# An antibody Fv against an HxlR-family regulator

A helical glutamate, approached by several heavy-chain residues at once, marks this otherwise arginine-rich site on an HxlR-family transcriptional regulator from Bacillales. All structures and binding effects described here are computed, not measured.

Target sequence: MATFLYQDRTFECPVQLSMNVIMGKWKVLVLWHVLRRPRRYGELKRLIQGISHKVLAETLKSLEEDGFLLRIDFHENPPHVEYQLTDQGRELEPVLLALQQWGMRYKTESLT

Starting Fv: VH: EVQLVESGGGLIQPGGSLRLSCAASGLTIRDHRMSWVRQAPGKGLEWVSVILYSGITFYADSVKGRFTISRDNSKNTLYLQMNSLRAEDTAVYYCARLLSPRGSWGQGTLVTVSS VL: DIQMTQSPSSLSASVGDRVTITCQASQDIFFFLNWYQQKPGKAPKLLIYDADILETGVPSRFSGSGSGTDFTFTISSLQPEDIATYYCQQDAVFPWTFGQGTRLEIK

This is the structural model for those sequences.
Amino acid sequence: MATFLYQDRTFECPVQLSMNVIMGKWKVLVLWHVLRRPRRYGELKRLIQGISHKVLAETLKSLEEDGFLLRIDFHENPPHVEYQLTDQGRELEPVLLALQQWGMRYKTESLT
Amino acid sequence: EVQLVESGGGLIQPGGSLRLSCAASGLTIRDHRMSWVRQAPGKGLEWVSVILYSGITFYADSVKGRFTISRDNSKNTLYLQMNSLRAEDTAVYYCARLLSPRGSWGQGTLVTVSS
Amino acid sequence: DIQMTQSPSSLSASVGDRVTITCQASQDIFFFLNWYQQKPGKAPKLLIYDADILETGVPSRFSGSGSGTDFTFTISSLQPEDIATYYCQQDAVFPWTFGQGTRLEIK
């Protein structure tokens, strides 16, 4: 199986690359909520139970740097900042939808 | 300013077909999850269909197999193809962006299915 | 599919009254519940999203609360312009569904 390089890391499988890029502890949850609509920081902090301010800020910065989120500062007082998906971020919709649908089936069949 | 303008409604006999259009300005259809919502005269709202960013579609059970949502991104237009129409499909049909700020809705187009 | 049940189906109240409408989901929808206002002859308007977040430009007399399966919509002091039908709507899973609506009239 051929290997390939991405951001100075070696990968053997495209699924391994996908996991490295988007499947951080909190990344998938942030992406899923922003997929539904543009979000302010405080909305995400409330929607994602258990995430710290530090971790949320780091997660948002990482997703922005990787080209999945666009941070829009409206330069208001009090401050108004929103996060939206980029074109690349919206391409993740089928992946995120599949995760949500599988999770719902798993909940129904295994946990109820 | 966002505008959604529905057209294509009218009177049709049961079993007939009709295609609704929704012309958009002030937003790019491809960049949003777009829905059709209908309201029978004197009745409540019923969500009909959505097309997602990716082009994946979902339908209410009452229309599945008979209705098809689509879009033409070059014309910035949303469509609803309605086949095998029934009297219970009589409603005002709205084109809508449900989850966006200020919830963009058109003014609706009336579809009447009657002998 | 998730069924959304509103109570009451209709109500009359006086200007200044506190008005409460409830919405119950047939299964857990967390906080993915929206409230819409539809005035006669008009398209619906989003008032509240995610159960309790007021949309920009919506007067502060409107509020929402709840999570899971039980949700409440409140108008703290009814105004004449609040004559409308109010709908809850879930966006937790497809197909998305609306409640049957609550018609609000002024005495």

H: and L: denote the heavy and light chains, each numbered sequentially, and unprefixed residues belong to the target. The glutamate is Glu93. Each step modifies the reference, the best design so far, which is replaced only when a step improves on it.

## The heavy-chain loops and the light-chain rim

In step 1, the H:leucine 99 to proline change is predicted to be neutral for binding. Proline, which has no amide hydrogen, gives up this CDR-H3 position's backbone hydrogen bond to Arg37 and only grazes Arg36. That bond appears dispensable.

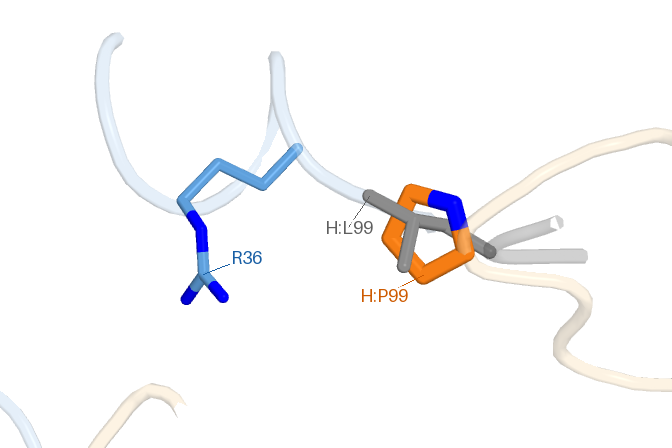
H:leucine 99 to proline near Arg36, with the old side chain gray, the new one orange and the target blue. Dashes in these pictures mark polar contacts in a single prediction; some don't hold up in repeat predictions, and the text doesn't count them.

Step 2 combines H:arginine 33 to threonine, H:isoleucine 56 to phenylalanine and L:phenylalanine 32 to histidine; relative to the reference, predicted binding deteriorates. H:Thr33, in CDR-H1, loses the salt bridge to Glu93 and the contact with Leu35. H:Phe56 keeps Pro94 but not Leu97, and L:His32 no longer rests against His33 and Arg36. Any of these losses could be responsible.

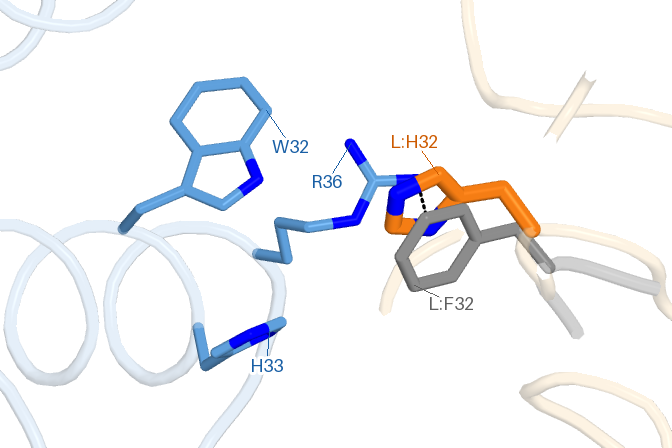
L:phenylalanine 32 to histidine beside Trp32, His33 and Arg36.

Step 3, L:phenylalanine 30 to tyrosine with L:alanine 92 to glycine and L:phenylalanine 94 to serine, weakens modelled binding. Marginal contacts with Lys107 and Leu97 disappear, while position 92 still just brushes Gln100. Such small changes do not readily explain the result.

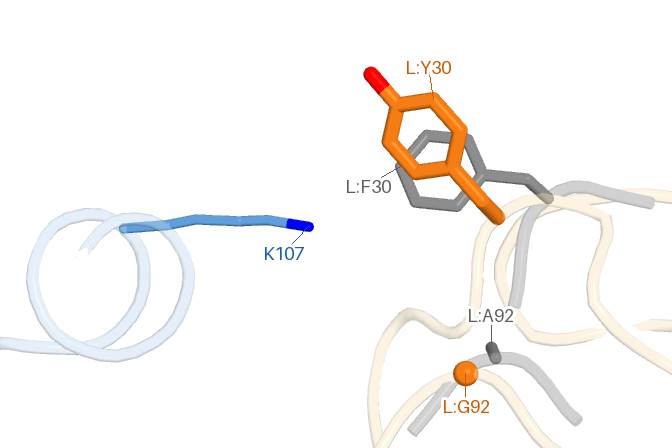
L:alanine 92 to glycine and L:phenylalanine 30 to tyrosine, with Lys107.

In step 4, H:tyrosine 53 to valine, L:phenylalanine 30 to tyrosine and L:phenylalanine 94 to methionine are together predicted to hurt binding. L:Tyr30 now lies against Met104 and Lys107, and L:Met94 makes no lasting contact. In CDR-H2, valine retains Arg90 and Glu93 but loses both the packing and the hydrogen bond to Leu35, a plausible cost of its shorter reach.

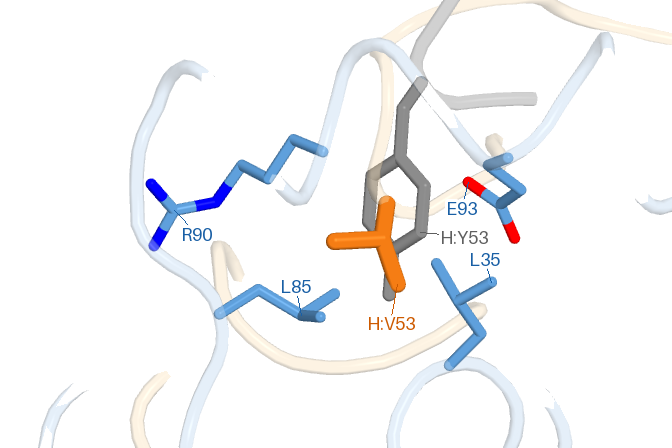
H:tyrosine 53 to valine among Leu35, Leu85, Arg90 and Glu93.

Step 5 brings H:serine 54 to threonine, L:aspartate 52 to phenylalanine and L:alanine 92 to leucine; predicted binding improves, and all three enter the reference. Threonine preserves the hydrogen bonds to Glu93, while L:Phe52 trades a salt bridge with Arg46 for a light touch on Leu47. In CDR-L3, L:Leu92 reaches Trp32 and Met104 and bonds to Gln100 through its backbone. This new hydrophobic contact is the likeliest benefit, though it is not tested alone.

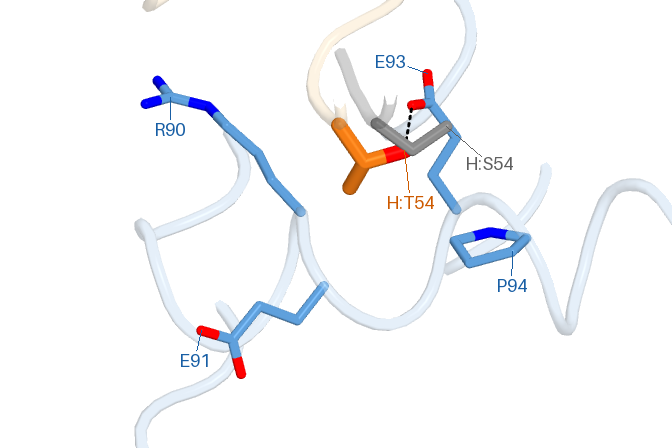
H:serine 54 to threonine beside Arg90, Glu91, Glu93 and Pro94.

## The Arg36–Pro38 segment and its flanks

Step 6, H:serine 100 to tyrosine, strengthens modelled binding and is carried forward. Serine has no stable partner, whereas tyrosine lies against Arg37 and Pro38, both suitable surfaces for a ring. H:Leu99 also gains a backbone bond to Arg37 and L:Asp50 a salt bridge to Arg36, so the benefit may be partly indirect.

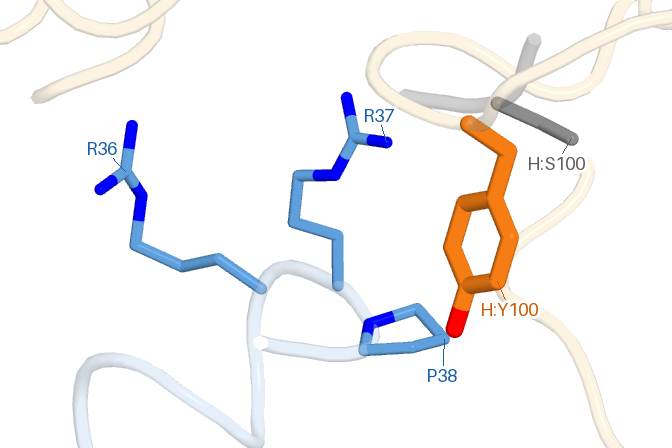
H:serine 100 to tyrosine beside Arg36, Arg37 and Pro38.

In step 7, L:aspartate 28 to serine, L:phenylalanine 32 to tyrosine and L:isoleucine 53 to lysine are expected to hurt binding. L:Tyr32 adds a hydrogen bond to Trp32, but L:Ser28 forfeits the salt bridge to Lys107. L:Lys53 gives up packing against Glu43 and Leu47 without forming an ion pair. These losses presumably outweigh the new bond.

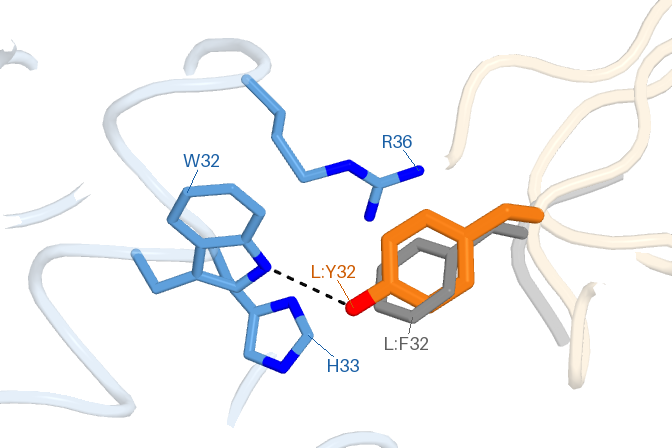
L:phenylalanine 32 to tyrosine beside Trp32, His33 and Arg36.

Step 8 introduces H:arginine 33 to tryptophan, H:leucine 99 to proline and L:glutamate 55 to aspartate; predicted binding stays about level. Tryptophan keeps the Leu35 contact and replaces the Glu93 salt bridge with a hydrogen bond, suggesting that a neutral donor can serve. H:Pro99 exchanges the bond to Arg37 for contact with Arg36, and the shorter L:Asp55 loses its salt bridge to Arg37.

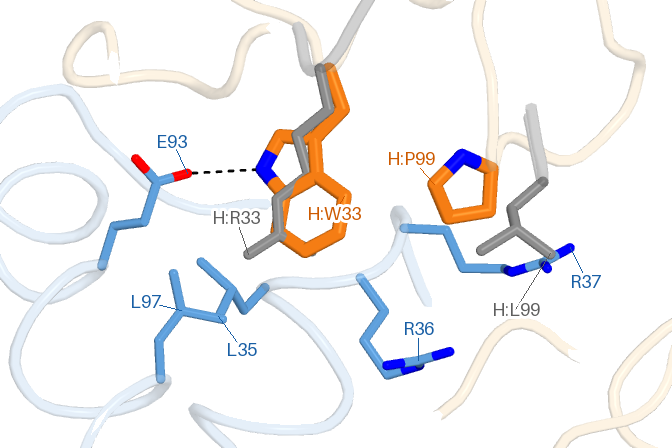
H:arginine 33 to tryptophan and H:leucine 99 to proline, with Leu35, Arg36, Arg37 and Glu93.

Step 9, H:aspartate 31 to glutamate with H:threonine 54 to asparagine and L:phenylalanine 52 to leucine, weakens computed binding. H:Glu31 loses the salt bridge to Arg90 yet stays near the like-charged Asp87. H:Asn54 drops the side-chain hydrogen bond to Glu93, and L:Leu52 keeps Arg46 but not Leu47. The two polar positions may depend on precise side-chain geometry.

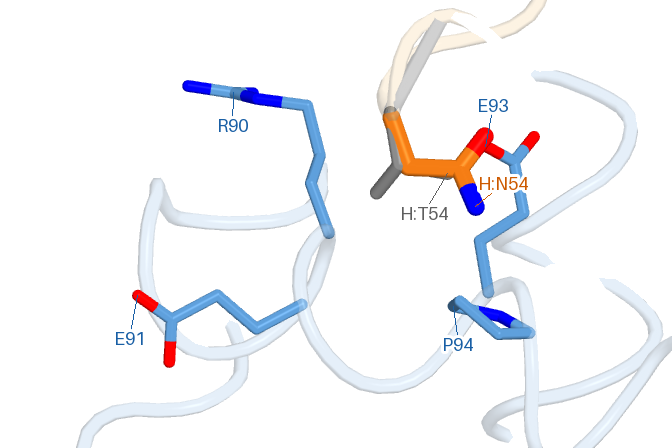
H:threonine 54 to asparagine beside Arg90, Glu91, Glu93 and Pro94.

In step 10, the L:phenylalanine 32 to leucine change is neutral for predicted binding. Leucine keeps the contact with Arg36 and adds Trp32, so this CDR-L1 position does not seem to require an aromatic ring.

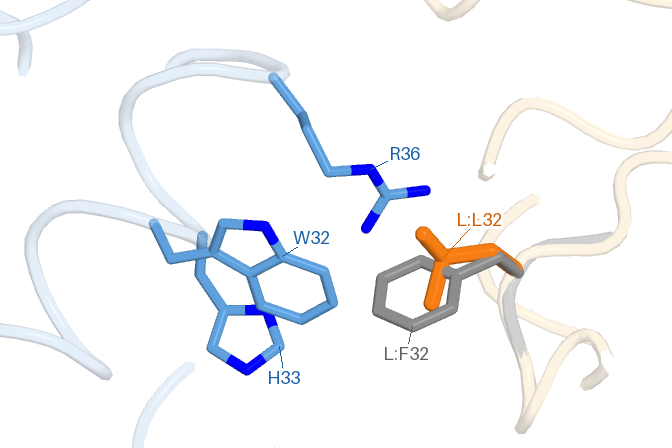
L:phenylalanine 32 to leucine beside Trp32, His33 and Arg36.

Step 11 joins H:arginine 33 to tryptophan, H:tyrosine 100 to glycine and L:glutamate 55 to glutamine; modelled binding is essentially unchanged. H:Trp33 again engages Leu35 and Glu93, and L:Gln55 loses the salt bridge to Arg37. H:Gly100 replaces ring packing with a backbone bond to Arg37, which may compensate.

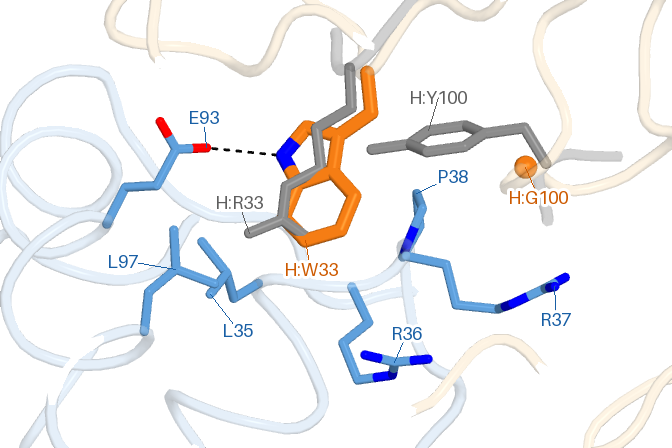
H:arginine 33 to tryptophan and H:tyrosine 100 to glycine, with Leu35, Arg37, Pro38 and Glu93.

## The Leu35–Glu93 patch and its surroundings

Step 12, H:arginine 33 to leucine with H:tyrosine 53 to histidine and L:leucine 92 to arginine, greatly weakens predicted binding. H:Leu33 cannot donate a hydrogen bond and scarcely meets Leu35 or Glu93. H:His53 gains a bond to Glu93 but also leaves Leu35. L:Arg92 loses the bond to Gln100 and puts positive charge near Lys107. Poor coverage of Leu35 and charge repulsion may both contribute.

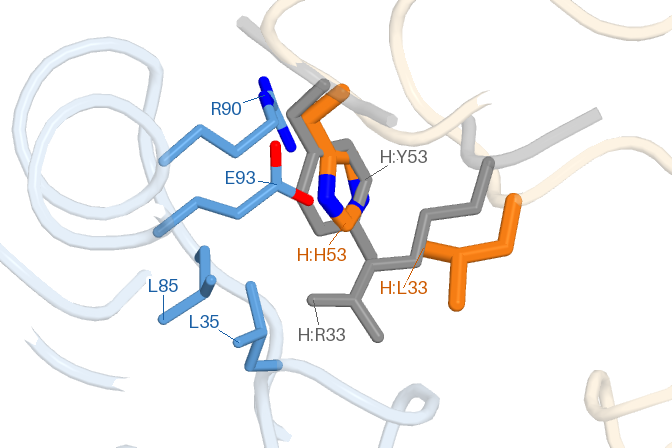
H:tyrosine 53 to histidine and H:arginine 33 to leucine, with Leu35, Arg90 and Glu93.

In step 13, H:arginine 33 to tryptophan, H:leucine 99 to glutamine and L:phenylalanine 31 to valine are predicted to help binding, and become part of the reference. Glutamine hydrogen-bonds to the backbone of Leu35 and Arg36, while H:Tyr53 releases its own bond to Leu35. H:Arg102 gains a salt bridge to Glu82, and L:Val31 only skims Leu47. Since H:Trp33 also appears in two neutral steps, glutamine is the more likely contributor, though it is not isolated.

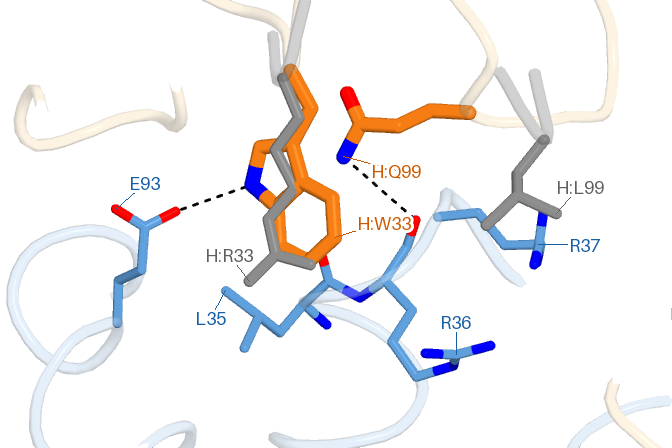
H:leucine 99 to glutamine and H:arginine 33 to tryptophan, with Leu35, Arg36, Arg37 and Glu93.

Step 14 applies H:tyrosine 53 to glutamate, H:arginine 102 to asparagine and L:tyrosine 49 to glutamine; predicted binding deteriorates sharply. H:Glu53 pairs with Arg90 but abandons Leu35 and sits near Glu93, which probably repels it. H:Asn102 loses the Glu82 salt bridge, and L:Gln49, in the framework, bonds to Arg37 and Arg39 instead of Glu43.

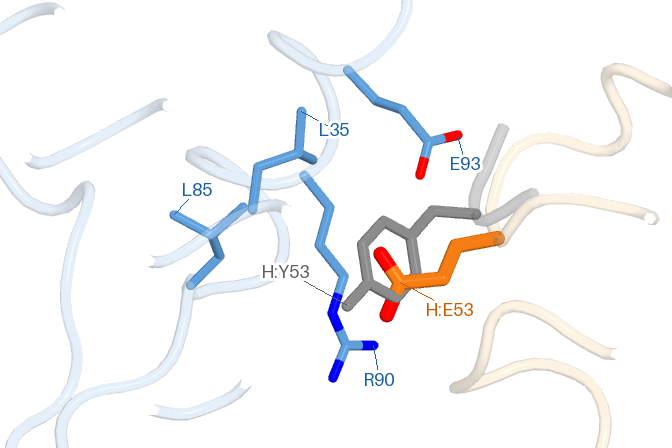
H:tyrosine 53 to glutamate among Leu35, Leu85, Arg90 and Glu93.

Step 15, H:tryptophan 33 to phenylalanine with L:phenylalanine 32 to histidine and L:isoleucine 53 to lysine, markedly weakens modelled binding. Phenylalanine lacks the indole NH and retains only faint contact with Glu93 and Leu35. L:His32 bonds to Arg36 but leaves His33, and L:Lys53 again hardly meets Glu43. Each light-chain substitution also occurs in an earlier weakened design, so the cause cannot be assigned.

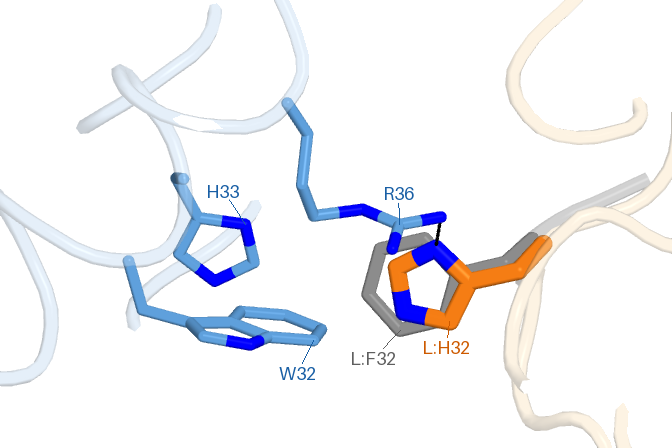
L:phenylalanine 32 to histidine, shown with Trp32, His33 and Arg36.

In step 16, H:arginine 30 to tyrosine, H:tyrosine 53 to tryptophan and H:glutamine 99 to tyrosine are expected to hurt binding. H:Trp53 keeps the existing contacts and adds Leu85. However, H:Tyr30 loses the salt bridge to Asp87, and H:Tyr99 trades glutamine's bonds for packing against Arg36 and Arg37 and a backbone bond to the latter. The added bulk apparently does not repay the lost polar contacts.

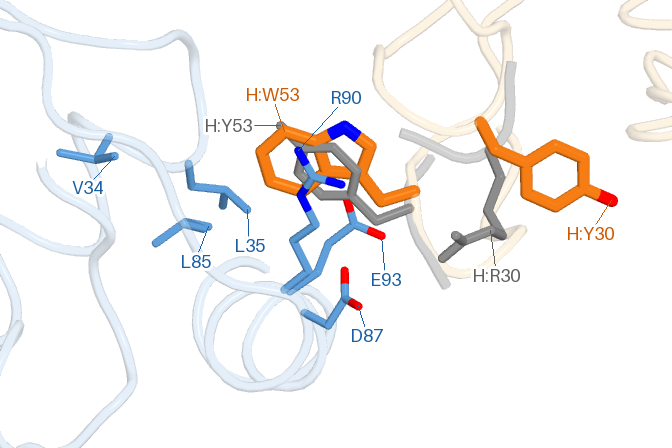
H:tyrosine 53 to tryptophan and H:arginine 30 to tyrosine, with Leu35, Leu85, Asp87, Arg90 and Glu93.

Step 17 is H:tyrosine 100 to glycine; predicted binding persists nearly unchanged. In this reference, tyrosine holds Arg37 through a backbone bond that glycine also makes, and H:Pro101 now meets Pro38. The ring seems unnecessary in this background.

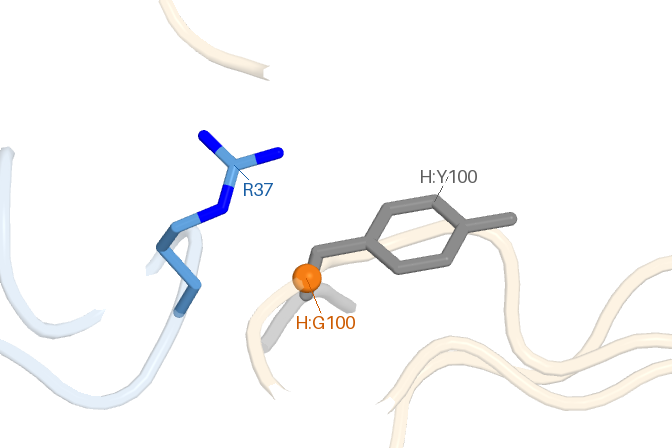
H:tyrosine 100 to glycine beside Arg37.

## The complete interface

The best design is that of step 13, carrying H:Trp33, H:Thr54, H:Gln99, H:Tyr100, L:Val31, L:Phe52 and L:Leu92. It is predicted to bind far better than the starting Fv, with a confidently modelled interface.

Final Fv: VH: EVQLVESGGGLIQPGGSLRLSCAASGLTIRDHWMSWVRQAPGKGLEWVSVILYTGITFYADSVKGRFTISRDNSKNTLYLQMNSLRAEDTAVYYCARLQYPRGSWGQGTLVTVSS VL: DIQMTQSPSSLSASVGDRVTITCQASQDIFVFLNWYQQKPGKAPKLLIYDAFILETGVPSRFSGSGSGTDFTFTISSLQPEDIATYYCQQDLVFPWTFGQGTRLEIK

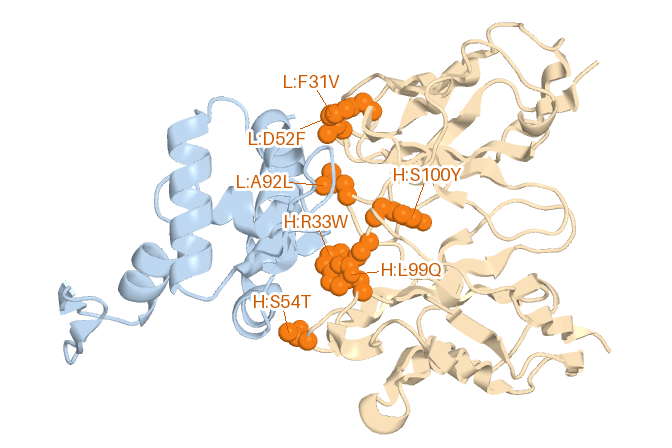
The final complex, with the target pale blue, the binder pale orange and side chains that differ from the start as orange spheres.

The predictions favor covering Leu35 while donating hydrogen bonds to Glu93, with tryptophan or arginine at H:33, tyrosine at H:53 and a small hydroxyl residue at H:54. Along the Leu35–Arg37 stretch, they favor glutamine at H:99, while H:100 accepts tyrosine or glycine. They also favor leucine at L:92 against Trp32 and Met104, and a hydrophobic residue at L:32 against Arg36. Around these, aspartates at H:31, L:28, L:50 and L:91 meet the target's basic residues, and arginines at H:30 and H:102 meet Asp87 and Glu82.

On evidence mostly from combined substitutions, the predictions disfavor threonine, leucine or phenylalanine at H:33, a smaller or acidic residue at H:53, histidine at L:32, lysine at L:53 and positive charge near Lys107.